The target is a polymerase beta nucleotidyltransferase domain-containing protein from the Terrabacteria group.

Target sequence: MKNIETIALEVINEYPIKRAAFFGSAARGDMTATSDIDMLVEFLPDTRGILFFSLQIDLEEAFNRTVDLITFDALQHEAKEQFKKNVRQDVRIIYEREN

Starting nanobody, numbered sequentially along the chain: EVQLVESGGGLVQAGGSLRLSCAASGFTIEDLNAYWYRQAPGKEREWVAAINDDGEILYADSVKGRFTISRDNSKNTVYLQMNSLKPEDTAVYYCNVRGGPLHPERIDYWGQGTQVTVSS

Modelled complex:
């Protein structure tokens, strides 16, 4: 059985992604069998918004679990400061495109 | 009380059509994403179609061109129009609505499912 990092990378490689990360229990390595997969992504510039929705669907199909997908930009603009602090506390980059 | 109820399933001959409805009560679907899944006996549940709160739509390859997802926020309802039905479309169809991780409430509700049976 593939680990979650390998599964995520197989999907991400089909998308114009600049970087991707896990957060929450996925980043800490303490997920349960029923845990949602928490992810942050950054698309390359000028990426169409529908690709965010498409990526979420593809990730959920690959994991066979719900994926809580947030962009780094949306997190930065989130008004709930405690939520932002909690997410940023446990971030593990799994993919980053050079340049 | 929160409820999400599918209806419109039934028995239909191959080539026929059915329209599924997914009616929400106790909450509003306008700012949520909506999904249809299906599960045939002995198989894993599979995604069929999705529509987000902005109205963007995606389909699984197996149903593209034959199925149409839509939403009517004034009726708090999601629809799946299924045309050119095939025996392989036979399954229990489930409606799911979810808010994103930044949504003020953690929403992830499922309906009970509605059976679709396509005879050859």
């Amino acid at each position: 059985m593939k680990n979650i990092e390998t599964i995520a990378l197989e999907v991400i490689n089909e998308y114009p992604i600049k970087r991707a990360a896990f957060f929450g229990s996925a980043a800490r390595g303490d997920m349960t069998a029923t845990s949602d997969i928490d992810m942050l992504v950054e698309f390359l510039p000028d990426t169409r918004g529908i690709l965010f929705f498409s990526l979420q669907i593809d990730l959920e199909e690959a994991f066979n679990r719900t994926v809580d997908l947030i962009t780094f930009d949306a997190l930065q603009h989130e008004a709930k400061e405690q939520f932002k602090k909690n997410v940023r506390q446990d971030v593990r980059i799994i993919y980053e495109r050079e340049n | 009380e929160v409820q999400l109820v599918e209806s419109g399933g039934g028995l239909v001959q191959a080539g026929g059509s059915l329209r599924l409805s997914c009616a929400a009560s106790g909450f509003t679907i306008e700012d949520l994403n909506a999904y249809w899944y299906r599960q045939a006996p002995g198989k894993e549940r599979e995604w069929v179609a999705a529509i987000n709160d902005d109205g963007e739509i995606l389909y699984a390859d197996s149903v593209k061109g034959r199925f149409t997802i839509s939403r009517d926020n004034s009726k708090n309802t999601v629809y799946l129009q299924m045309n050119s039905l095939k025996p392989e479309d036979t399954a229990v169809y489930y409606c799911n609505v979810r808010g994103g991780p930044l949504h003020p409430e953690r929403i992830d509700y499922w309906g009970q499912g509605t059976q679709v049976t396509v005879s050859s």

All structures and changes in binding here are predictions, not measurements.

Problem: Is the interaction with the target likely to be reinforced by the nanobody swap E30→I, in CDR1?

Solution: No, it is likely left as is. Neither side chain makes steady contact with the target, so trading charge for a hydrophobic group has little to act on. The starting design remains the parent sequence, the best so far, on which the next step builds.

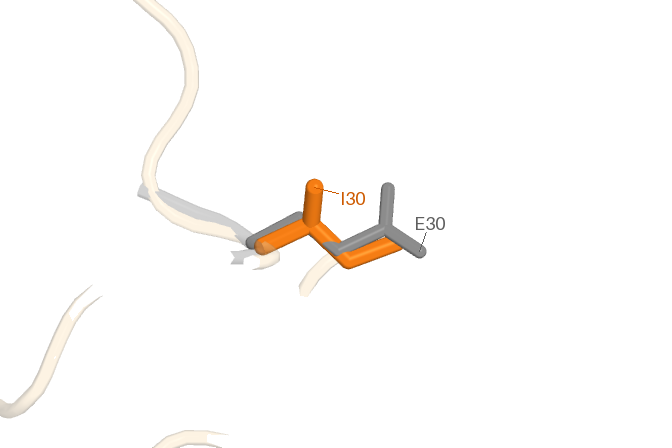
E30→I has no target residue near enough to draw; close-ups show old side chains in gray, new ones in orange and target residues in blue. Throughout, dashed lines are the polar contacts of just the one model drawn; the description keeps to bonds found in a majority of the models.

Problem: Claim: with E56→D and I57→A in CDR2 and E105→D in CDR3, the nanobody is a better predicted binder than the parent sequence. Agree or disagree?

Solution: Agree. The shorter D56 still rests against target I50 but loses the hydrogen bond to its backbone. A57 gives up a faint touch on the same residue, and position 105 has no steady contact either way. These contacts do not explain the gain, and no single swap can be credited. All three enter the parent sequence.

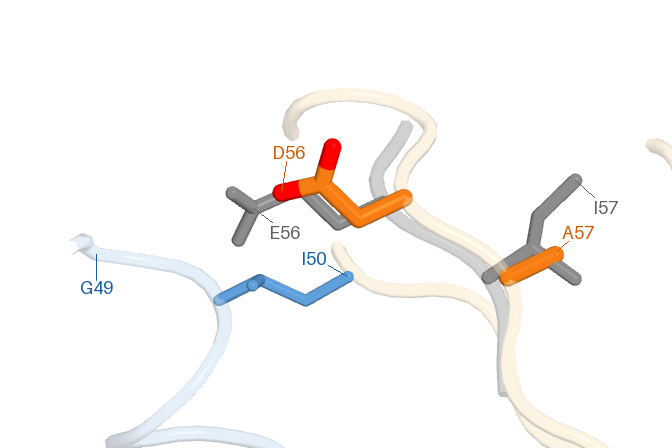
E56→D and I57→A, with target G49 and I50.

Problem: Is predicted binding worse or better with I51→V, in CDR2?

Solution: Neither; it is about the same. Both side chains only graze target F53, so one carbon fewer probably matters little. The swap is not kept.

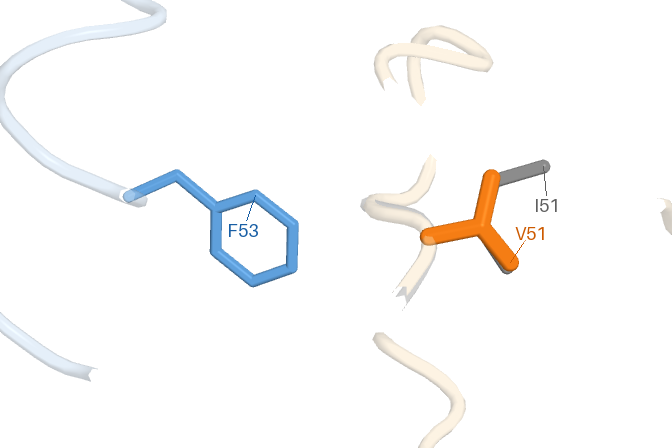
I51→V, with target F53.

Problem: After Y35→L in CDR1, D56→E in CDR2, and L102→I and P104→A in CDR3, does predicted binding go down?

Solution: Yes, sharply. L102 lies against target I70, A74, E78 and F83, whereas I102, branched nearer the backbone, only brushes A74. The nanobody shifts, and its P101 leaves target D68 and I70. L35 keeps the contacts with target F53 and I57, E56 gains a salt bridge to target R48, and A104 meets target A74 and E78. The lost CDR3 packing may outweigh these gains, though no swap is isolated.

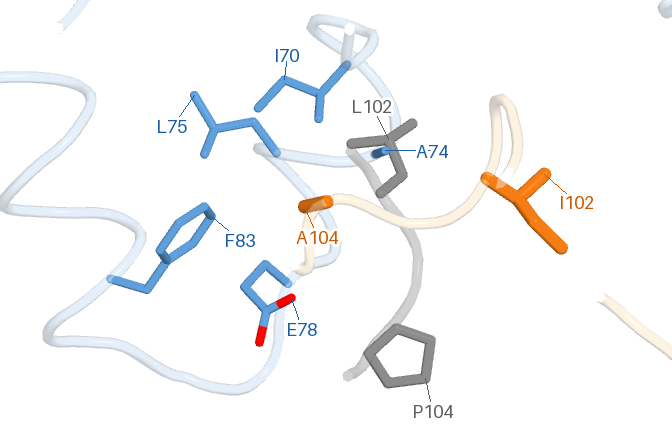
L102→I and P104→A in superposition, with target I70, A74, L75, E78 and F83.

Problem: Is the interaction likely to be reinforced by A50→Y in CDR2 with R98→N, P101→K and L102→W in CDR3?

Solution: No, it is likely undermined severely, and no reliable complex emerges. In the parent sequence, A50 sits against target F53, R98 pairs with target E60, and P101 and L102 cover target I70. Removing that positive charge while enlarging three packed side chains could disrupt several places at once.

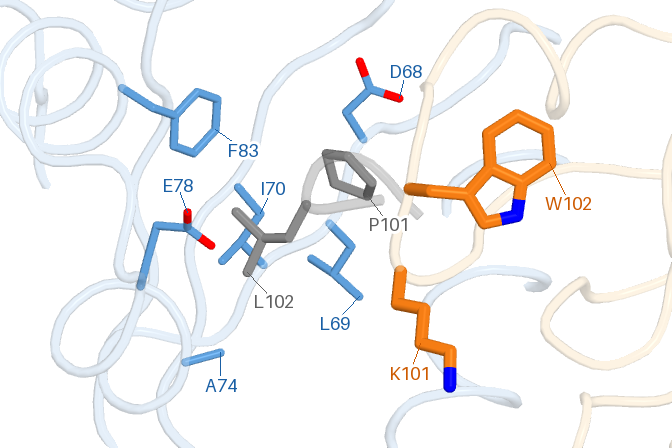
L102→W and P101→K in superposition, with target D68, L69, I70, A74, E78 and F83.

Problem: Claim: combining I51→V in CDR2 with P101→G and P104→F in CDR3 improves predicted binding. Agree or disagree?

Solution: Disagree; it is predicted to bind worse. The P101 ring rests on target D68 and I70, while glycine barely reaches I70. F104 gains packing on target F83, and the nanobody's D105 pairs with target K80, but the net result is a loss. Since I51→V alone is neutral, suspicion falls on removing the prolines, which may loosen the loop.

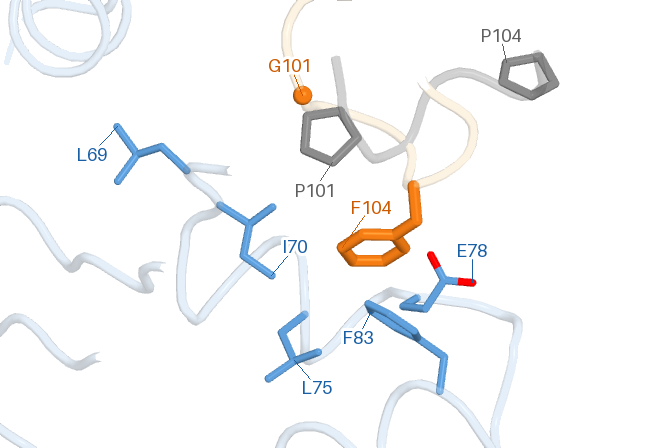
P101→G and P104→F in superposition, with target L69, I70, L75, E78 and F83.

Problem: Is predicted binding worse or better with D54→A, in CDR2?

Solution: Neither; it is essentially unchanged. Position 54 has no lasting target contact before or after, so its charge seems dispensable. The parent sequence stays.

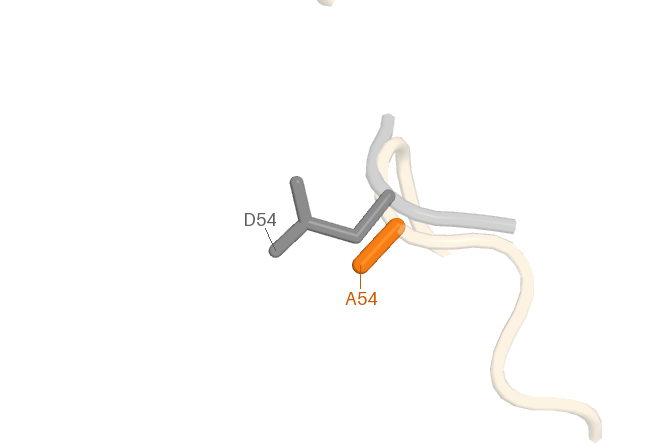
D54→A, with no target residue near enough to draw.

Problem: After N52→Y and L58→F in CDR2 and R98→H in CDR3, does predicted binding go down?

Solution: Yes, steeply, and the model cannot place the nanobody with confidence. N52 and L58 normally flank target F53, with L58 also meeting target I50 and S54. Two new rings may crowd this helix, while the shorter, mostly neutral histidine is a poor substitute in the salt bridge to target E60.

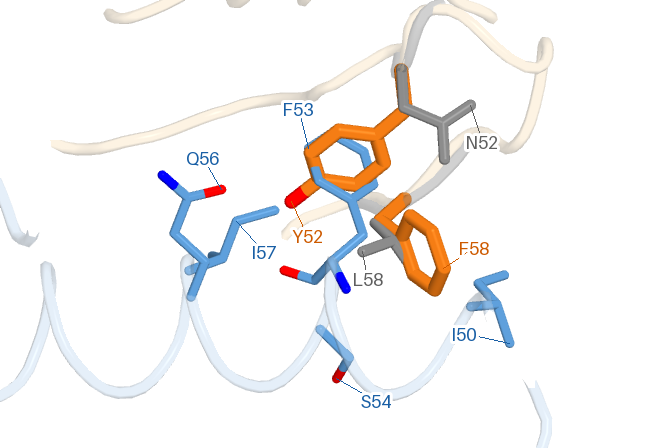
L58→F and N52→Y in superposition, with target I50, F53, S54, Q56 and I57.

Problem: Is the interaction likely to be reinforced by L58→W alone, in CDR2?

Solution: No, it is likely undermined badly, with no dependable binding arrangement. Leucine fits among target I50, F53 and S54. Tryptophan is also hydrophobic, but its broad, rigid rings probably cannot occupy that space.

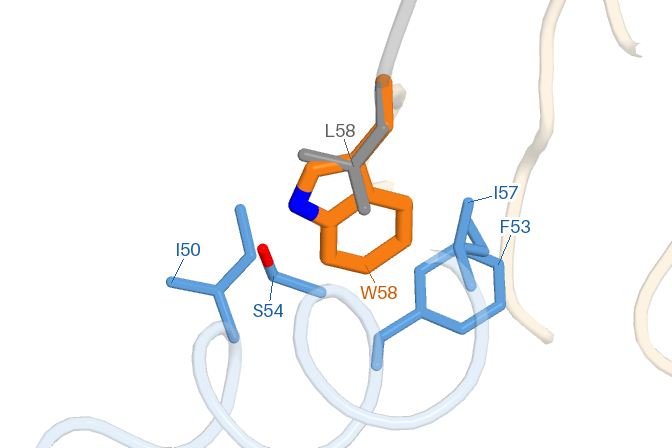
L58→W in superposition, with target I50, F53, S54 and I57.

Problem: Claim: N33→G and Y35→L in CDR1, D56→Y in CDR2 and P104→R in CDR3 give a better predicted binder. Agree or disagree?

Solution: Disagree; it is expected to bind worse. The nanobody shifts, and its positions 33, 35, 50 and 58 all lose some or all of their contact with target F53. Y56 adds packing on target R48. R104 reaches target F83 and forms a salt bridge with target E78, but lies near the like charge of target K80. Uncovering F53 plausibly costs more than these additions supply.

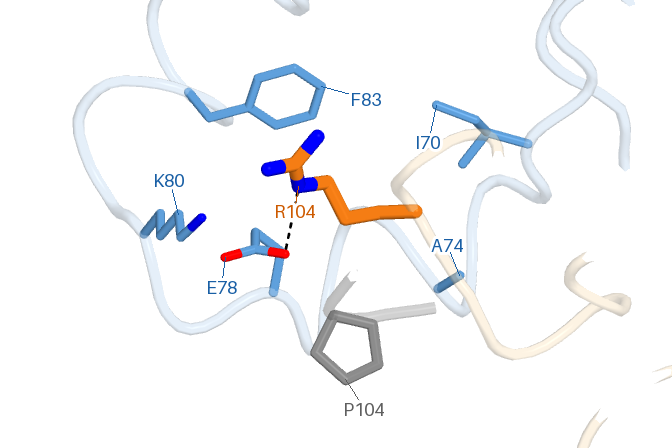
P104→R in superposition, with target I70, A74, E78, K80 and F83.

Problem: Is predicted binding worse or better with N33→M in CDR1, N52→I and D56→F in CDR2, and P101→K in CDR3?

Solution: Much worse, and the complex becomes uncertain. The two asparagines contact target F53, D56 contacts target I50, and P101 contacts target D68 and I70. More hydrophobic groups, or a lysine near an aspartate, look chemically attractive, but their shapes may not fit. The individual effects cannot be separated.

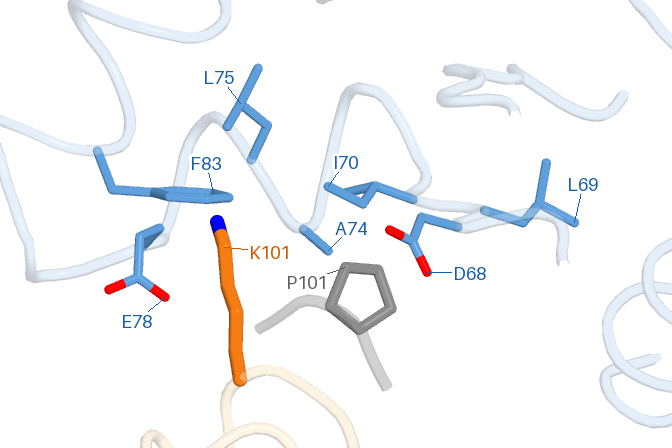
P101→K in superposition, with target D68, L69, I70, A74, L75, E78 and F83.

Problem: After L58→F alone, in CDR2, does predicted binding go down?

Solution: Yes, a long way, leaving no trustworthy placement. Like tryptophan, phenylalanine seems unable to match leucine's fit against target I50, F53 and S54. This swap alone could account for the loss seen when it accompanies N52→Y and R98→H.

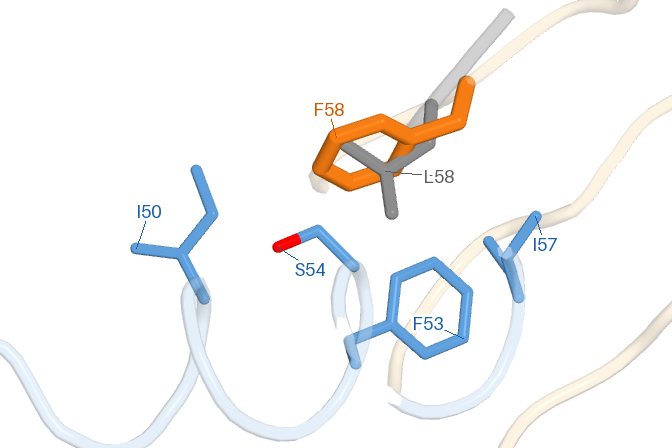
L58→F, with target I50, F53, S54 and I57.

Problem: Is the interaction likely to be reinforced by A50→T, in CDR2?

Solution: No, it is likely undermined heavily, and no convincing complex forms. The alanine methyl lies directly against target F53. Threonine adds only a methyl and a hydroxyl, which suggests very little spare room, consistent with the earlier step containing A50→Y.

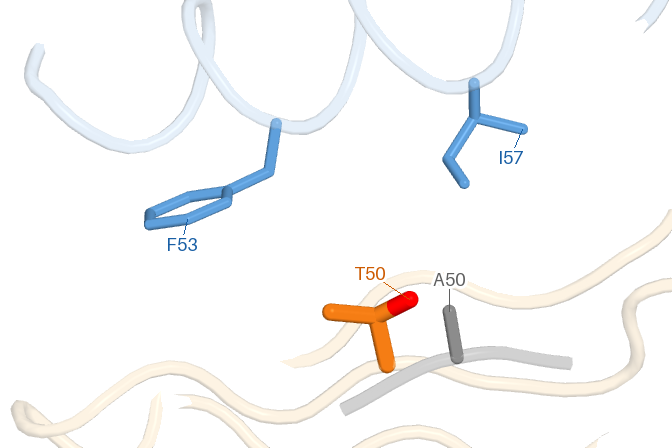
A50→T, with target F53 and I57.

Problem: Claim: D56→Y and L58→P in CDR2, with L102→M in CDR3, strengthen predicted binding. Agree or disagree?

Solution: Disagree; it is predicted to bind far worse, with no settled position on the target. The swaps alter the packing on target I50, F53 and S54 and on the patch around target I70 and F83. Proline may also distort the nanobody's strand by removing a backbone hydrogen bond donor. The effect of methionine itself remains unknown.

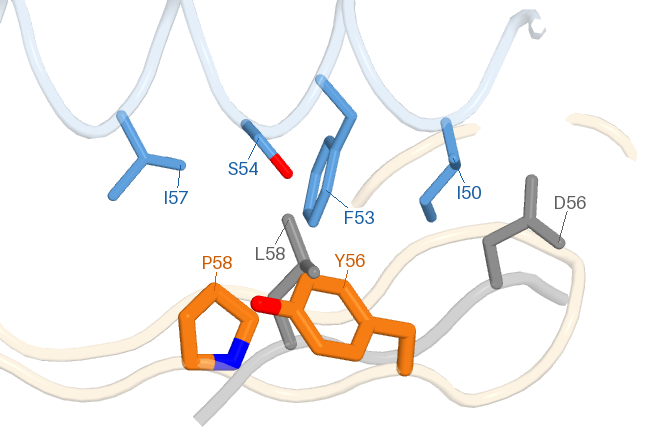
L58→P and D56→Y, with target I50, F53, S54 and I57.

Problem: Is predicted binding worse or better with N33→D in CDR1 and A50→Y, I51→K and N52→S in CDR2?

Solution: Far worse, with no reliable model of the complex. All four original residues touch target F53, though I51 does so only lightly. Two new charges and a bulky tyrosine probably suit this nonpolar ring poorly, but no one swap can be blamed.

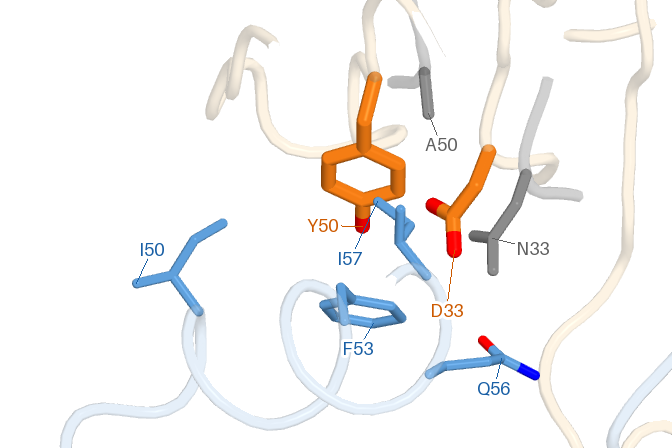
A50→Y and N33→D, with target I50, F53, Q56 and I57.

Problem: After L102→W alone, in CDR3, does predicted binding go down?

Solution: Yes, greatly. Tryptophan loses leucine's packing on target I70 and F83 and only skims target A74 and E78. The neighboring P101 also leaves target D68. New contacts, including P104 on target F83 and a hydrogen bond from Y35 to target Q56, do not compensate. Together with the isoleucine variant, this suggests the patch needs leucine's particular shape.

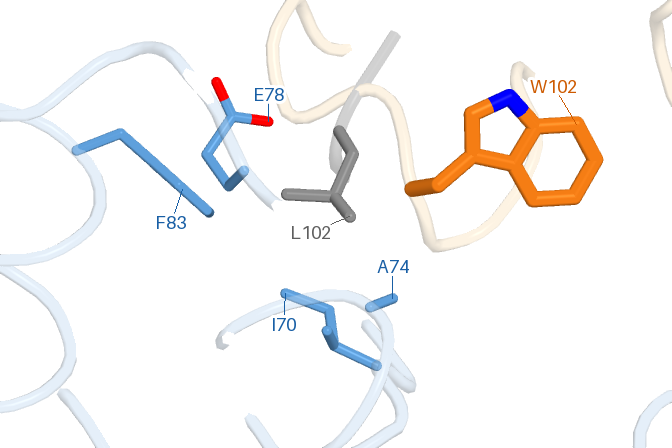
L102→W, with target I70, A74, E78 and F83.

Problem: Is the interaction likely to be reinforced by Y35→R, in CDR1?

Solution: Yes, it is likely reinforced. Arginine gives up tyrosine's contact with target F53, keeps that with target I57, and adds a salt bridge to target E60. Its long stem can lie along a hydrophobic residue while its charged tip reaches the acid, which probably explains the gain. The nanobody's A50 also picks up target I57, and R98 picks up target T66. R35 joins the parent sequence.

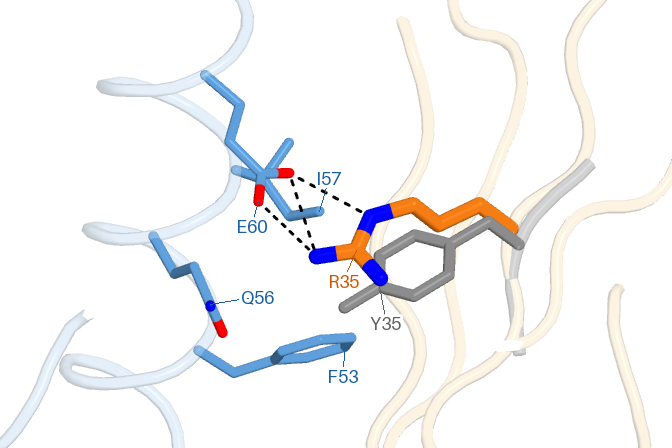
Y35→R, with target F53, Q56, I57 and E60.

Problem: Claim: T28→S and E30→I in CDR1, with G100→H and H103→A in CDR3, make a better predicted binder. Agree or disagree?

Solution: Agree. None of these positions contacts the target steadily, before or after, but L102 trades target E78 for target A79. A subtle change in loop shape is possible, though the contacts leave the gain unexplained. E30→I alone was neutral in the starting design, and no swap is isolated here. All four are carried forward.

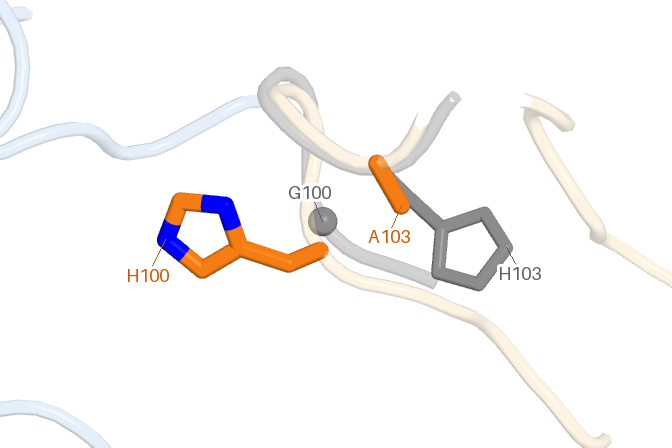
H103→A and G100→H, with no target residue near enough to draw.

Problem: Is predicted binding worse or better with I51→M and N52→G in CDR2 and L102→W in CDR3?

Solution: Much worse, and the nanobody's placement is uncertain. Glycine removes a side chain that rests on target F53, which I51 only grazes. Tryptophan replaces the leucine lying on target I70, A74, A79 and F83. That swap was already damaging alone, so it is a likely contributor.

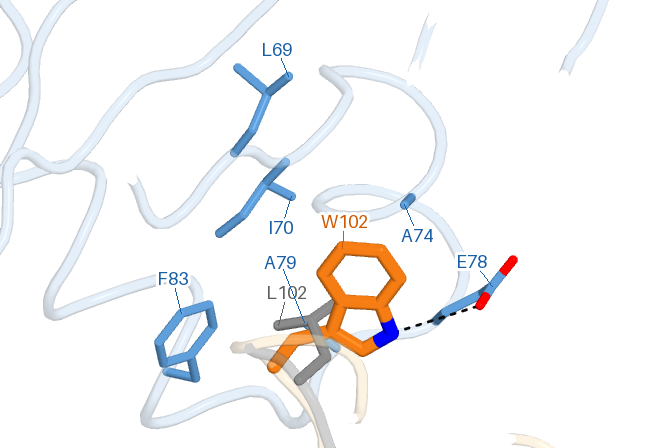
L102→W, with target L69, I70, A74, E78, A79 and F83.

The best design overall carries T28→S, E30→I, Y35→R, E56→D, I57→A, G100→H, H103→A and E105→D. It has a confidently modelled interface and is predicted to bind far better than the starting nanobody.

Final sequence: EVQLVESGGGLVQAGGSLRLSCAASGFSIIDLNARWYRQAPGKEREWVAAINDDGDALYADSVKGRFTISRDNSKNTVYLQMNSLKPEDTAVYYCNVRGHPLAPDRIDYWGQGTQVTVSS

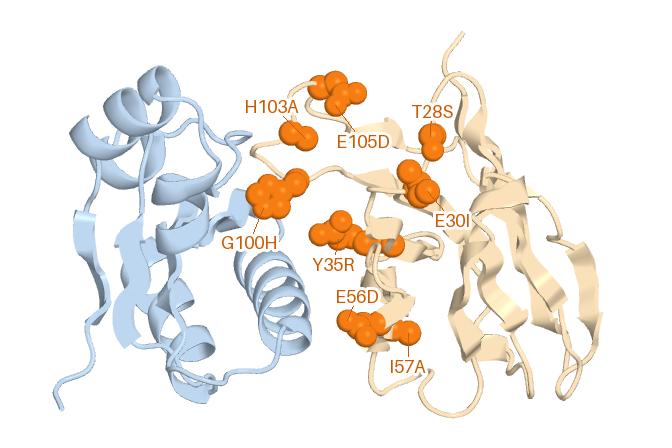
The final complex, with the target in pale blue, the nanobody in pale orange and side chains that differ from the start as orange spheres.

The predictions favor a close fit to the target helix bearing I50, F53 and I57. On the nanobody, that means a tiny A50 and a nonaromatic L58, supported by compact N33, N52 and D56 and by framework W47. They also favor P101 against target D68 and I70, and L102 on the hydrophobic patch of target I70, A74, A79 and F83. The target's acids suit long, positive side chains: R35 and R98 for E60, and R106 for D68.

Nanobody positions 30, 51 and 54 tolerate the single swaps tried. The predictions argue against enlarging position 50, placing aromatic rings at 58 or tryptophan at 102, and giving up the central packing for new contacts at the rim.